A phenylalanine stands out from a helix of the Tfp pilus assembly protein PilF, next to a tyrosine and amid charged side chains. This patch is the target site for a 74-residue helical minibinder. Every structure and outcome here is a computed prediction, and none comes from an experiment.

Target: MPKPGTEGSSVHRKLPKVKRVQTDDERVDEDLKVAKFYMRDDNLPGAYLRAQDAVKTQPDYSAAHYALAEIAQKMKKKDEAIAEFQTYLKLDPDGERAKEAHKALDQLK

Starting binder: QNAAETKRYLREDIFRLARENPIDLGGLDEANFERQANEPPTPEELAIFRRIAEENDYPLLRDLVAQLERRVAQ

Modelled complex:
């Protein structure tokens, strides 16, 4: 079967479920799950790598920024933690973690 | 206790980094560990991971391999 070209930036969203191309949503969900596993396992470098990828993949997803902020804080990366908590609050000022983010910012400053 | 799971995640992280960075995989490919994917790493597998970490200038990669080695020592 010929495939419609990729020229023109046209994206065919209803491809058959045969090929395993990970969507951005799936990648971020996996990153955050694995970051939680790494955090529980006291593997801060692994958690950090995964949270960084999640933020890079979906920079407007507030939960990814919160995860990175928490991990950065545990790693004593103060400036990065502050920036990521602030980004979380900008994206989701009434979010589930907003009170925790404000509290963390107060402790870090 | 989670050495097999850590091995799987580390392998995924290495391939991801190599797609985005100039990392020499040192003979690691996606098929090498498929038969043993759910098992803790063997000494041969650890040596491959260690070599990759030592031969590439990526401190996070070194840290990741060190974590796997710690889990195996348990």
């Amino acid at each position: 079967m010929p495939k419609p070209g990729t020229e023109g930036s046209s994206v065919h969203r209803k491809l058959p479920k045969v090929k395993r191309v990970q969507t951005d949503d799936e990648r971020v969900d996996e990153d955050l799950k694995v970051a939680k596993f790494y955090m529980r396992d006291d593997n801060l470098p692994g958690a950090y790598l995964r949270a960084q990828d999640a933020v890079k993949t979906q920079p407007d997803y507030s939960a990814a920024h919160y995860a990175l902020a928490e991990i950065a804080q545990k790693m004593k990366k103060k400036d990065e933690a502050i920036a990521e908590f602030q980004t979380y609050l900008k994206l989701d000022p009434d979010g589930e973690r907003a009170k925790e983010a404000h509290k963390a910012l107060d402790q870090l400053k | 206790q989670n050495a097999a799971e850590t091995k799987r995640y580390l392998r995924e992280d290495i391939f991801r980094l190599a797609r985005e960075n100039p990392i020499d995989l040192g003979g690691l490919d996606e098929a090498n560990f498929e038969r043993q994917a759910n098992e803790p790493p063997t000494p041969e597998e650890l040596a491959i991971f260690r070599r990759i970490a030592e031969e590439n200038d990526y401190p996070l990669l070194r840290d990741l391999v060190a974590q796997l080695e710690r889990r195996v020592a348990q």

The binder meets the target mainly through helices 1 and 4. Each design edits the baseline, the best binder so far.

## Design 1

The edits are E5->T/D13->M/E20->M. Binder E5 rests against target F37, and E20 pairs with target K56. D13 hydrogen-bonds to the target's Y38, touches L49 and forms a salt bridge with R50. Upon these edits, the complex is predicted to form less readily. No reliable pose emerges. Methionine cannot replace the carboxylate's polar contacts, a possible cost that the accompanying edits obscure.

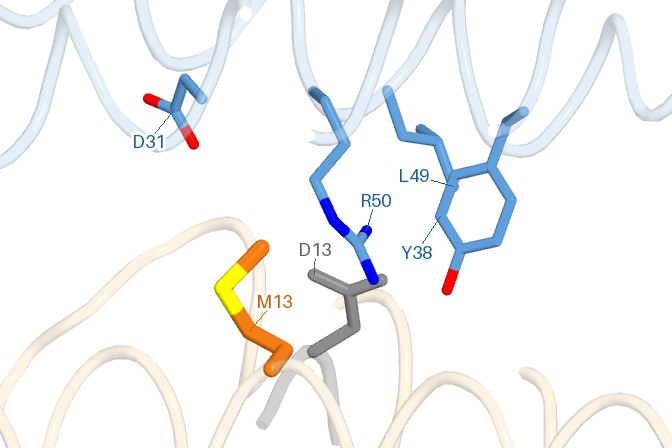
D13->M, with the old side chain gray, the new one orange and target D31, Y38, L49 and R50 blue. In every panel, a dashed line is a polar contact in that particular model; the text goes by what most predictions agree on, which may be fewer bonds.

## Design 2

E5->Y/D13->E/Q67->R revisits two of those positions and replaces binder Q67, which lies against target N43. The predicted effect on binding is detrimental, and the pose is uncertain. Glutamate keeps the charge of D13 but reaches farther, which may spoil the fit, though either other edit could be responsible.

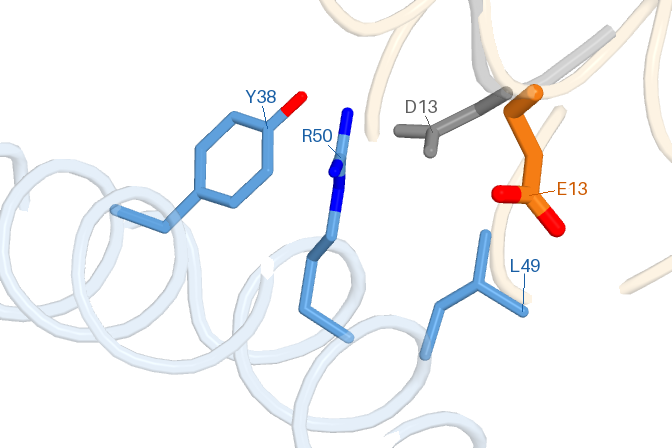
D13->E laid onto the earlier pose, with target Y38, L49 and R50.

## Design 3

E20->D/D63->F shortens the binder's partner for target K56 and replaces an aspartate touching target P45. Under these edits, modelled binding is essentially unaffected, and the baseline stays. F63 covers target N43 and P45, and binder Y9 and L10 gain backbone hydrogen bonds to target Y38. However, D20 has no stable partner, and binder E5, Q67 and R71 lose packing. Gains and losses may cancel.

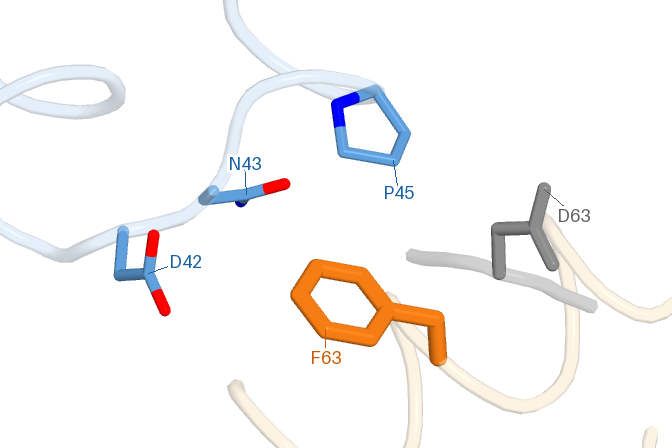
D63->F, with target D42, N43 and P45.

## Design 4

Y9->R replaces the binder ring that sits against target V34, F37 and Y38. Upon this edit, the complex is expected to form less readily. The binder finds no dependable placement, probably because a flexible, charged chain is a poor substitute for a ring on this hydrophobic patch.

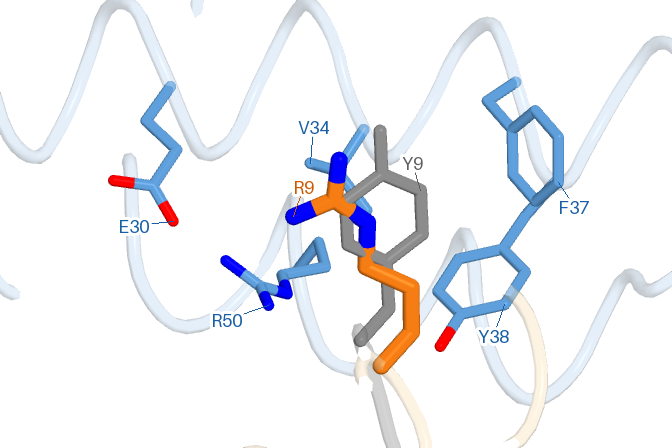
Y9->R, with target E30, V34, F37, Y38 and R50.

## Design 5

The edits are R16->A/R71->E. Binder R16 forms salt bridges with target D31 and D53, despite nearby target R27 and R50, while binder R71 pairs with target D41. The computed effect on binding is detrimental, with no trustworthy pose. Both edits remove a positive charge facing acidic residues, and this design cannot apportion the cost.

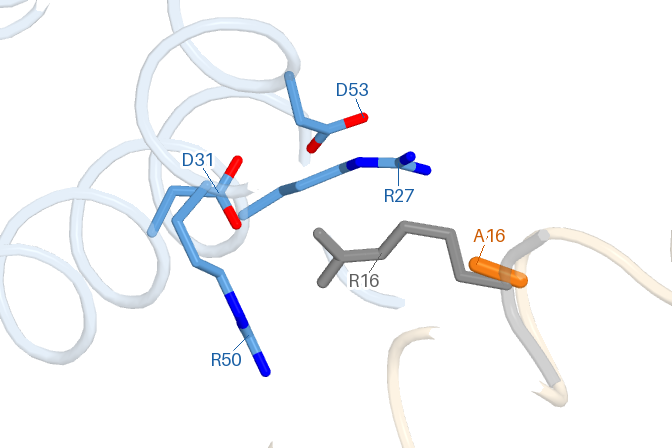
R16->A laid onto the earlier pose, with target R27, D31, R50 and D53.

## Design 6

In N2->Q/E12->D, binder N2 starts against target F37, and E12 pairs with target R50 while lying near the like-charged target E30. Under these edits, predicted binding is about the same, so neither is kept. Q2 only grazes F37, and D12 scarcely reaches R50, suggesting that the original contacts contribute little here.

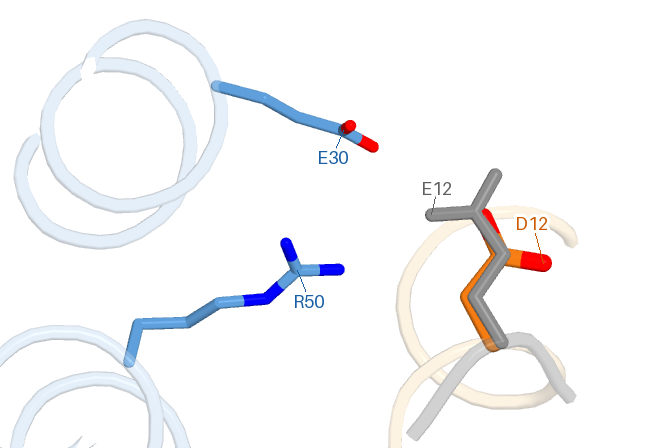
E12->D, with target E30 and R50.

## Design 7

R16->A now comes alone, removing the binder's partner for target D31 and D53. Upon this edit, the complex is predicted to form less readily, and the pose is unresolved. The arginine's salt bridges apparently outweigh repulsion from the target's arginines. This edit could by itself account for design 5.

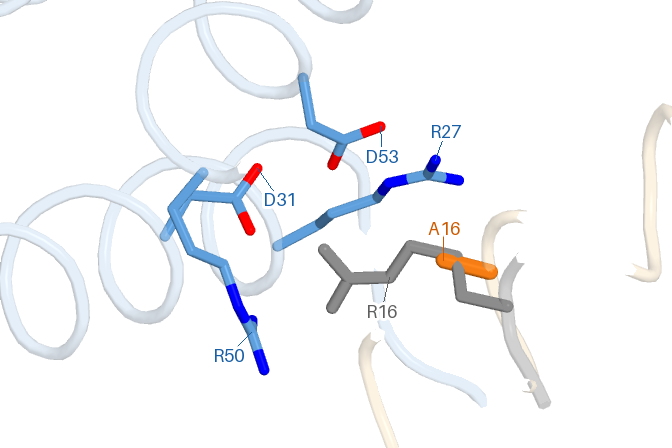
R16->A, with target R27, D31, R50 and D53.

## Design 8

R19->Q changes a helix 1 residue that has no lasting contact with the target. The predicted effect on binding is strongly favorable, and this becomes the baseline. Q19 makes no steady contact either, so contacts do not explain the gain. Removing a positive charge might alter longer-range electrostatics or the binder's own helix.

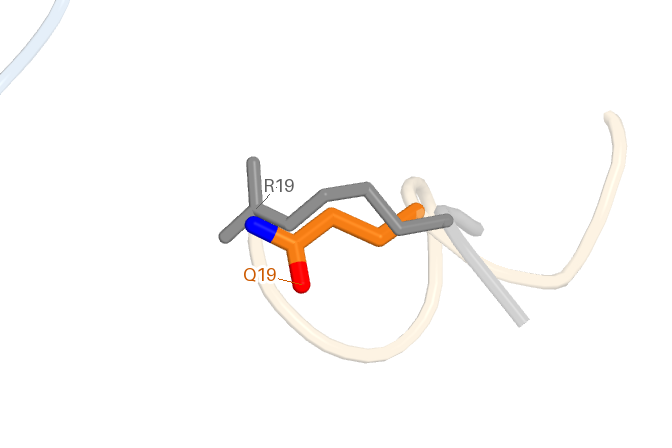
R19->Q, with no target residue close enough to draw.

## Design 9

The edits are N2->Q/L60->F/R71->Q. In the new baseline, binder N2 touches target F37 and hydrogen-bonds to target D41. L60 lies on target P45 and L49, and R71 holds D41 by both side chain and backbone. Under these edits, modelled binding is much worse, with no reliable pose. Crowding by the larger ring and loss of the arginine's charge are both plausible causes.

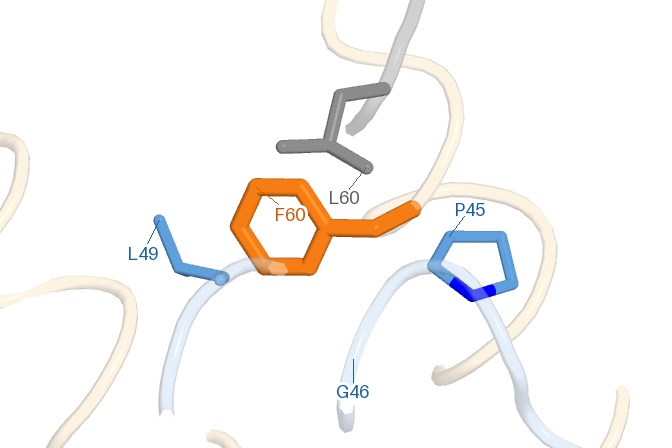
L60->F, with target P45, G46 and L49.

## Design 10

N2->S/Y9->D/L60->Y alters the binder's contact with target D41, its ring against target V34, F37 and Y38, and its leucine on target P45 and L49. Upon these edits, the complex is expected to form far less readily. The placement is uncertain. A charge on the aromatic patch is a likely liability, as in design 4, but the other edits may contribute.

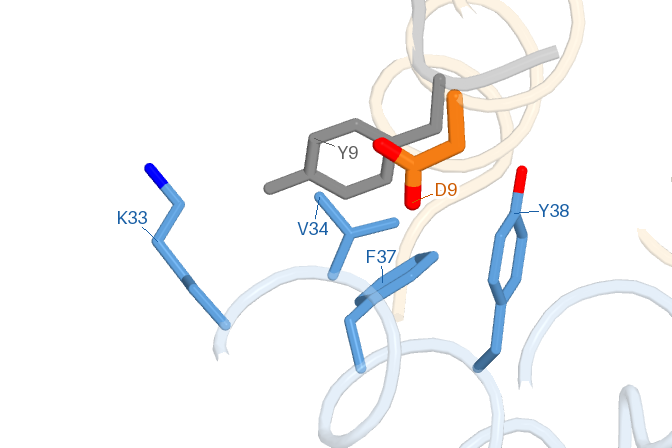
Y9->D laid onto the earlier pose, with target K33, V34, F37 and Y38.

## Design 11

E5->Q neutralizes a binder side chain lying against target F37. The computed effect on binding is strongly detrimental. Q5 still touches F37, and binder Y9 and L10 gain backbone hydrogen bonds to target Y38. Meanwhile binder N2 loses its hydrogen bond to target D41, R71 its packing there, and E20 its salt bridge to target K56. These losses may matter, but the local contact offers no explanation.

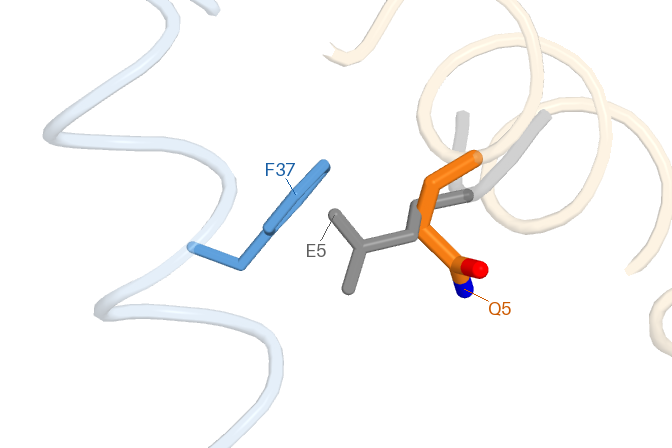
E5->Q, with target F37.

## Design 12

Y9->R returns on the current baseline, again removing the binder ring from target V34, F37 and Y38. Under this edit, predicted binding is much worse, and no convincing pose remains. The same result in two backgrounds supports a need for hydrophobic packing here.

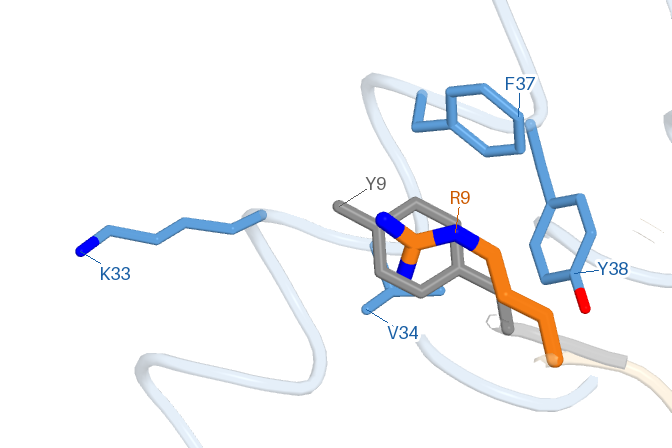
Y9->R, with target K33, V34, F37 and Y38.

## Design 13

The edits are T6->S/E12->W. Binder T6 only brushes target F37 and D41, and E12 sits near the like-charged target E30. Upon these edits, the complex is predicted to form more readily, and both enter the baseline. The pose shifts: S6 packs against F37 and hydrogen-bonds to D41, while W12 just grazes target R50. Binder Y9 and L10 gain backbone hydrogen bonds to target Y38, though N2, R16 and E20 each give up a polar contact. The smaller serine may permit a closer fit, or removing E12 may relieve repulsion; neither edit is isolated.

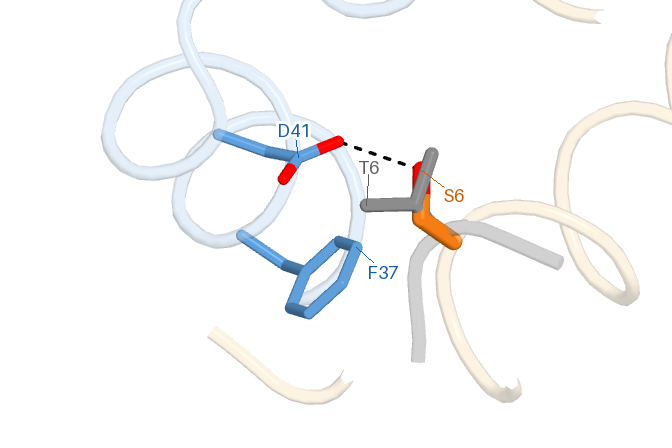
T6->S, with target F37 and D41.

## Design 14

In E30->S/L60->T/R71->L, the binder's own E30 starts paired with target K19, L60 covers target P45, Y48 and L49, and R71 holds target D41. The modelled effect on binding is strongly detrimental. S30 and L71 have no steady partners, and T60 keeps only P45. The pose moves, drawing binder E5 and Y9 off target F37 toward target K33. Weakening several anchors together probably lets the binder slide.

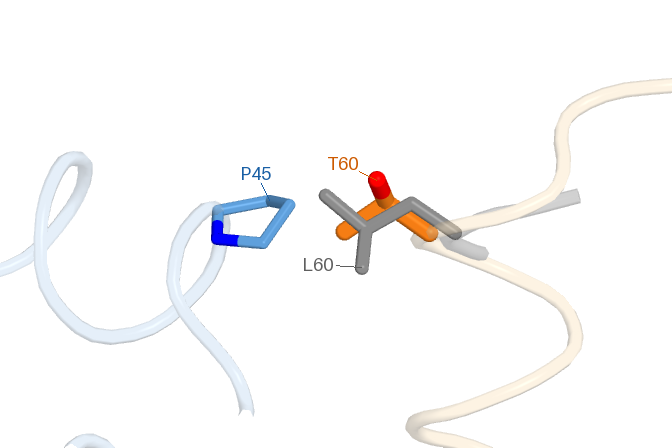
L60->T beside target P45, with the old binder laid onto the new pose.

## Design 15

The edits are E5->Q/P43->E/A66->R. Binder E5 touches target F37, while P43 in helix 3 and A66 in helix 4 have no steady target contact. Under these edits, predicted binding is better, and all three are carried forward. Q5 stays on F37, and E43 and R66 find no lasting partners, so contacts leave the gain unexplained. Since E5->Q alone fared badly in design 11, its effect may depend on the background, or its companions may compensate.

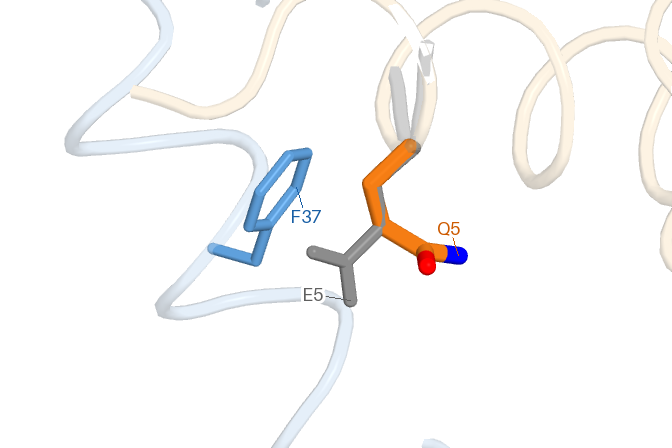
E5->Q, with target F37.

## Design 16

S6->T/R71->E changes two binder residues that hydrogen-bond to target D41, with R71 also supplying a salt bridge. Upon these edits, the complex is expected to form far less readily. T6 keeps its packing on target F37 but loses the hydrogen bond, and E71 has no stable contact. Leaving D41 without these partners is the likely cost, though each edit's share is unknown.

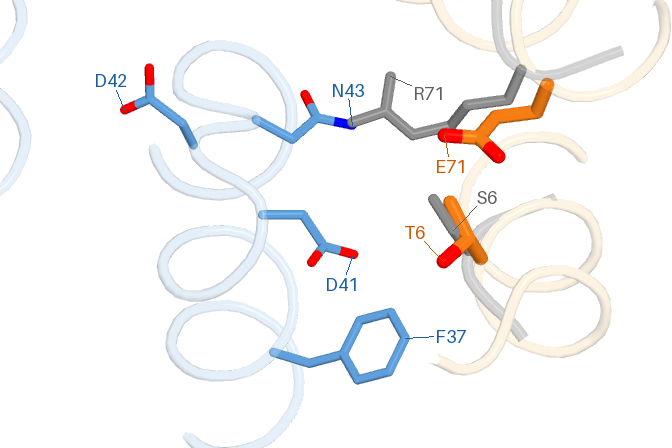
S6->T/R71->E, with target F37, D41, D42 and N43.

## What the target wants

The best binder is design 15, which carries E5->Q/T6->S/E12->W/R19->Q/P43->E/A66->R. It is predicted to bind far better than the start, with a confidently modelled interface.

Final binder: QNAAQSKRYLRWDIFRLAQENPIDLGGLDEANFERQANEPPTEEELAIFRRIAEENDYPLLRDLVRQLERRVAQ

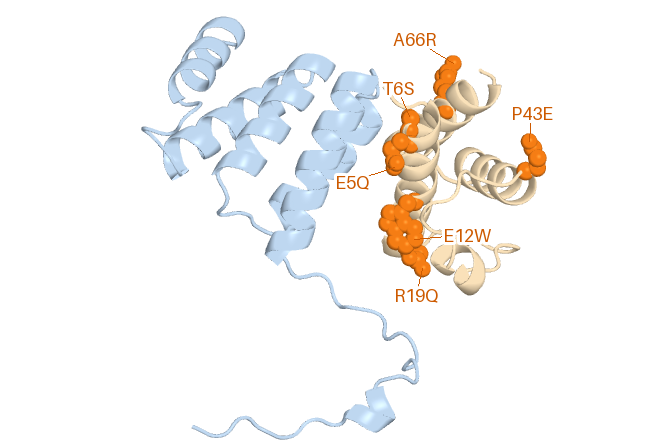
The final complex, with the target pale blue, the binder pale orange and side chains that differ from the start as orange spheres.

The predictions favor a hydrophobic center with polar anchors around it. The clearest preferences are binder Y9, whose ring covers target V34, F37 and Y38, and binder R16, which pairs with target D53 in the final model. Glutamine is also favored over arginine at binder position 19, although it makes no steady contact.

Evidence from combined edits points to a small hydrogen-bonding residue at position 6 and an arginine at 71 for target D41, an aspartate at 13 for target Y38 and R50, and a leucine at 60 for target P45, Y48 and L49. Binder L10, L17 and L64 add nonpolar packing but were never varied.

The predictions disfavor a charge at position 9 and truncation of R16. Less certainly, they argue against aromatic or smaller polar residues at 60 and against any edit that leaves target D41 without its partners.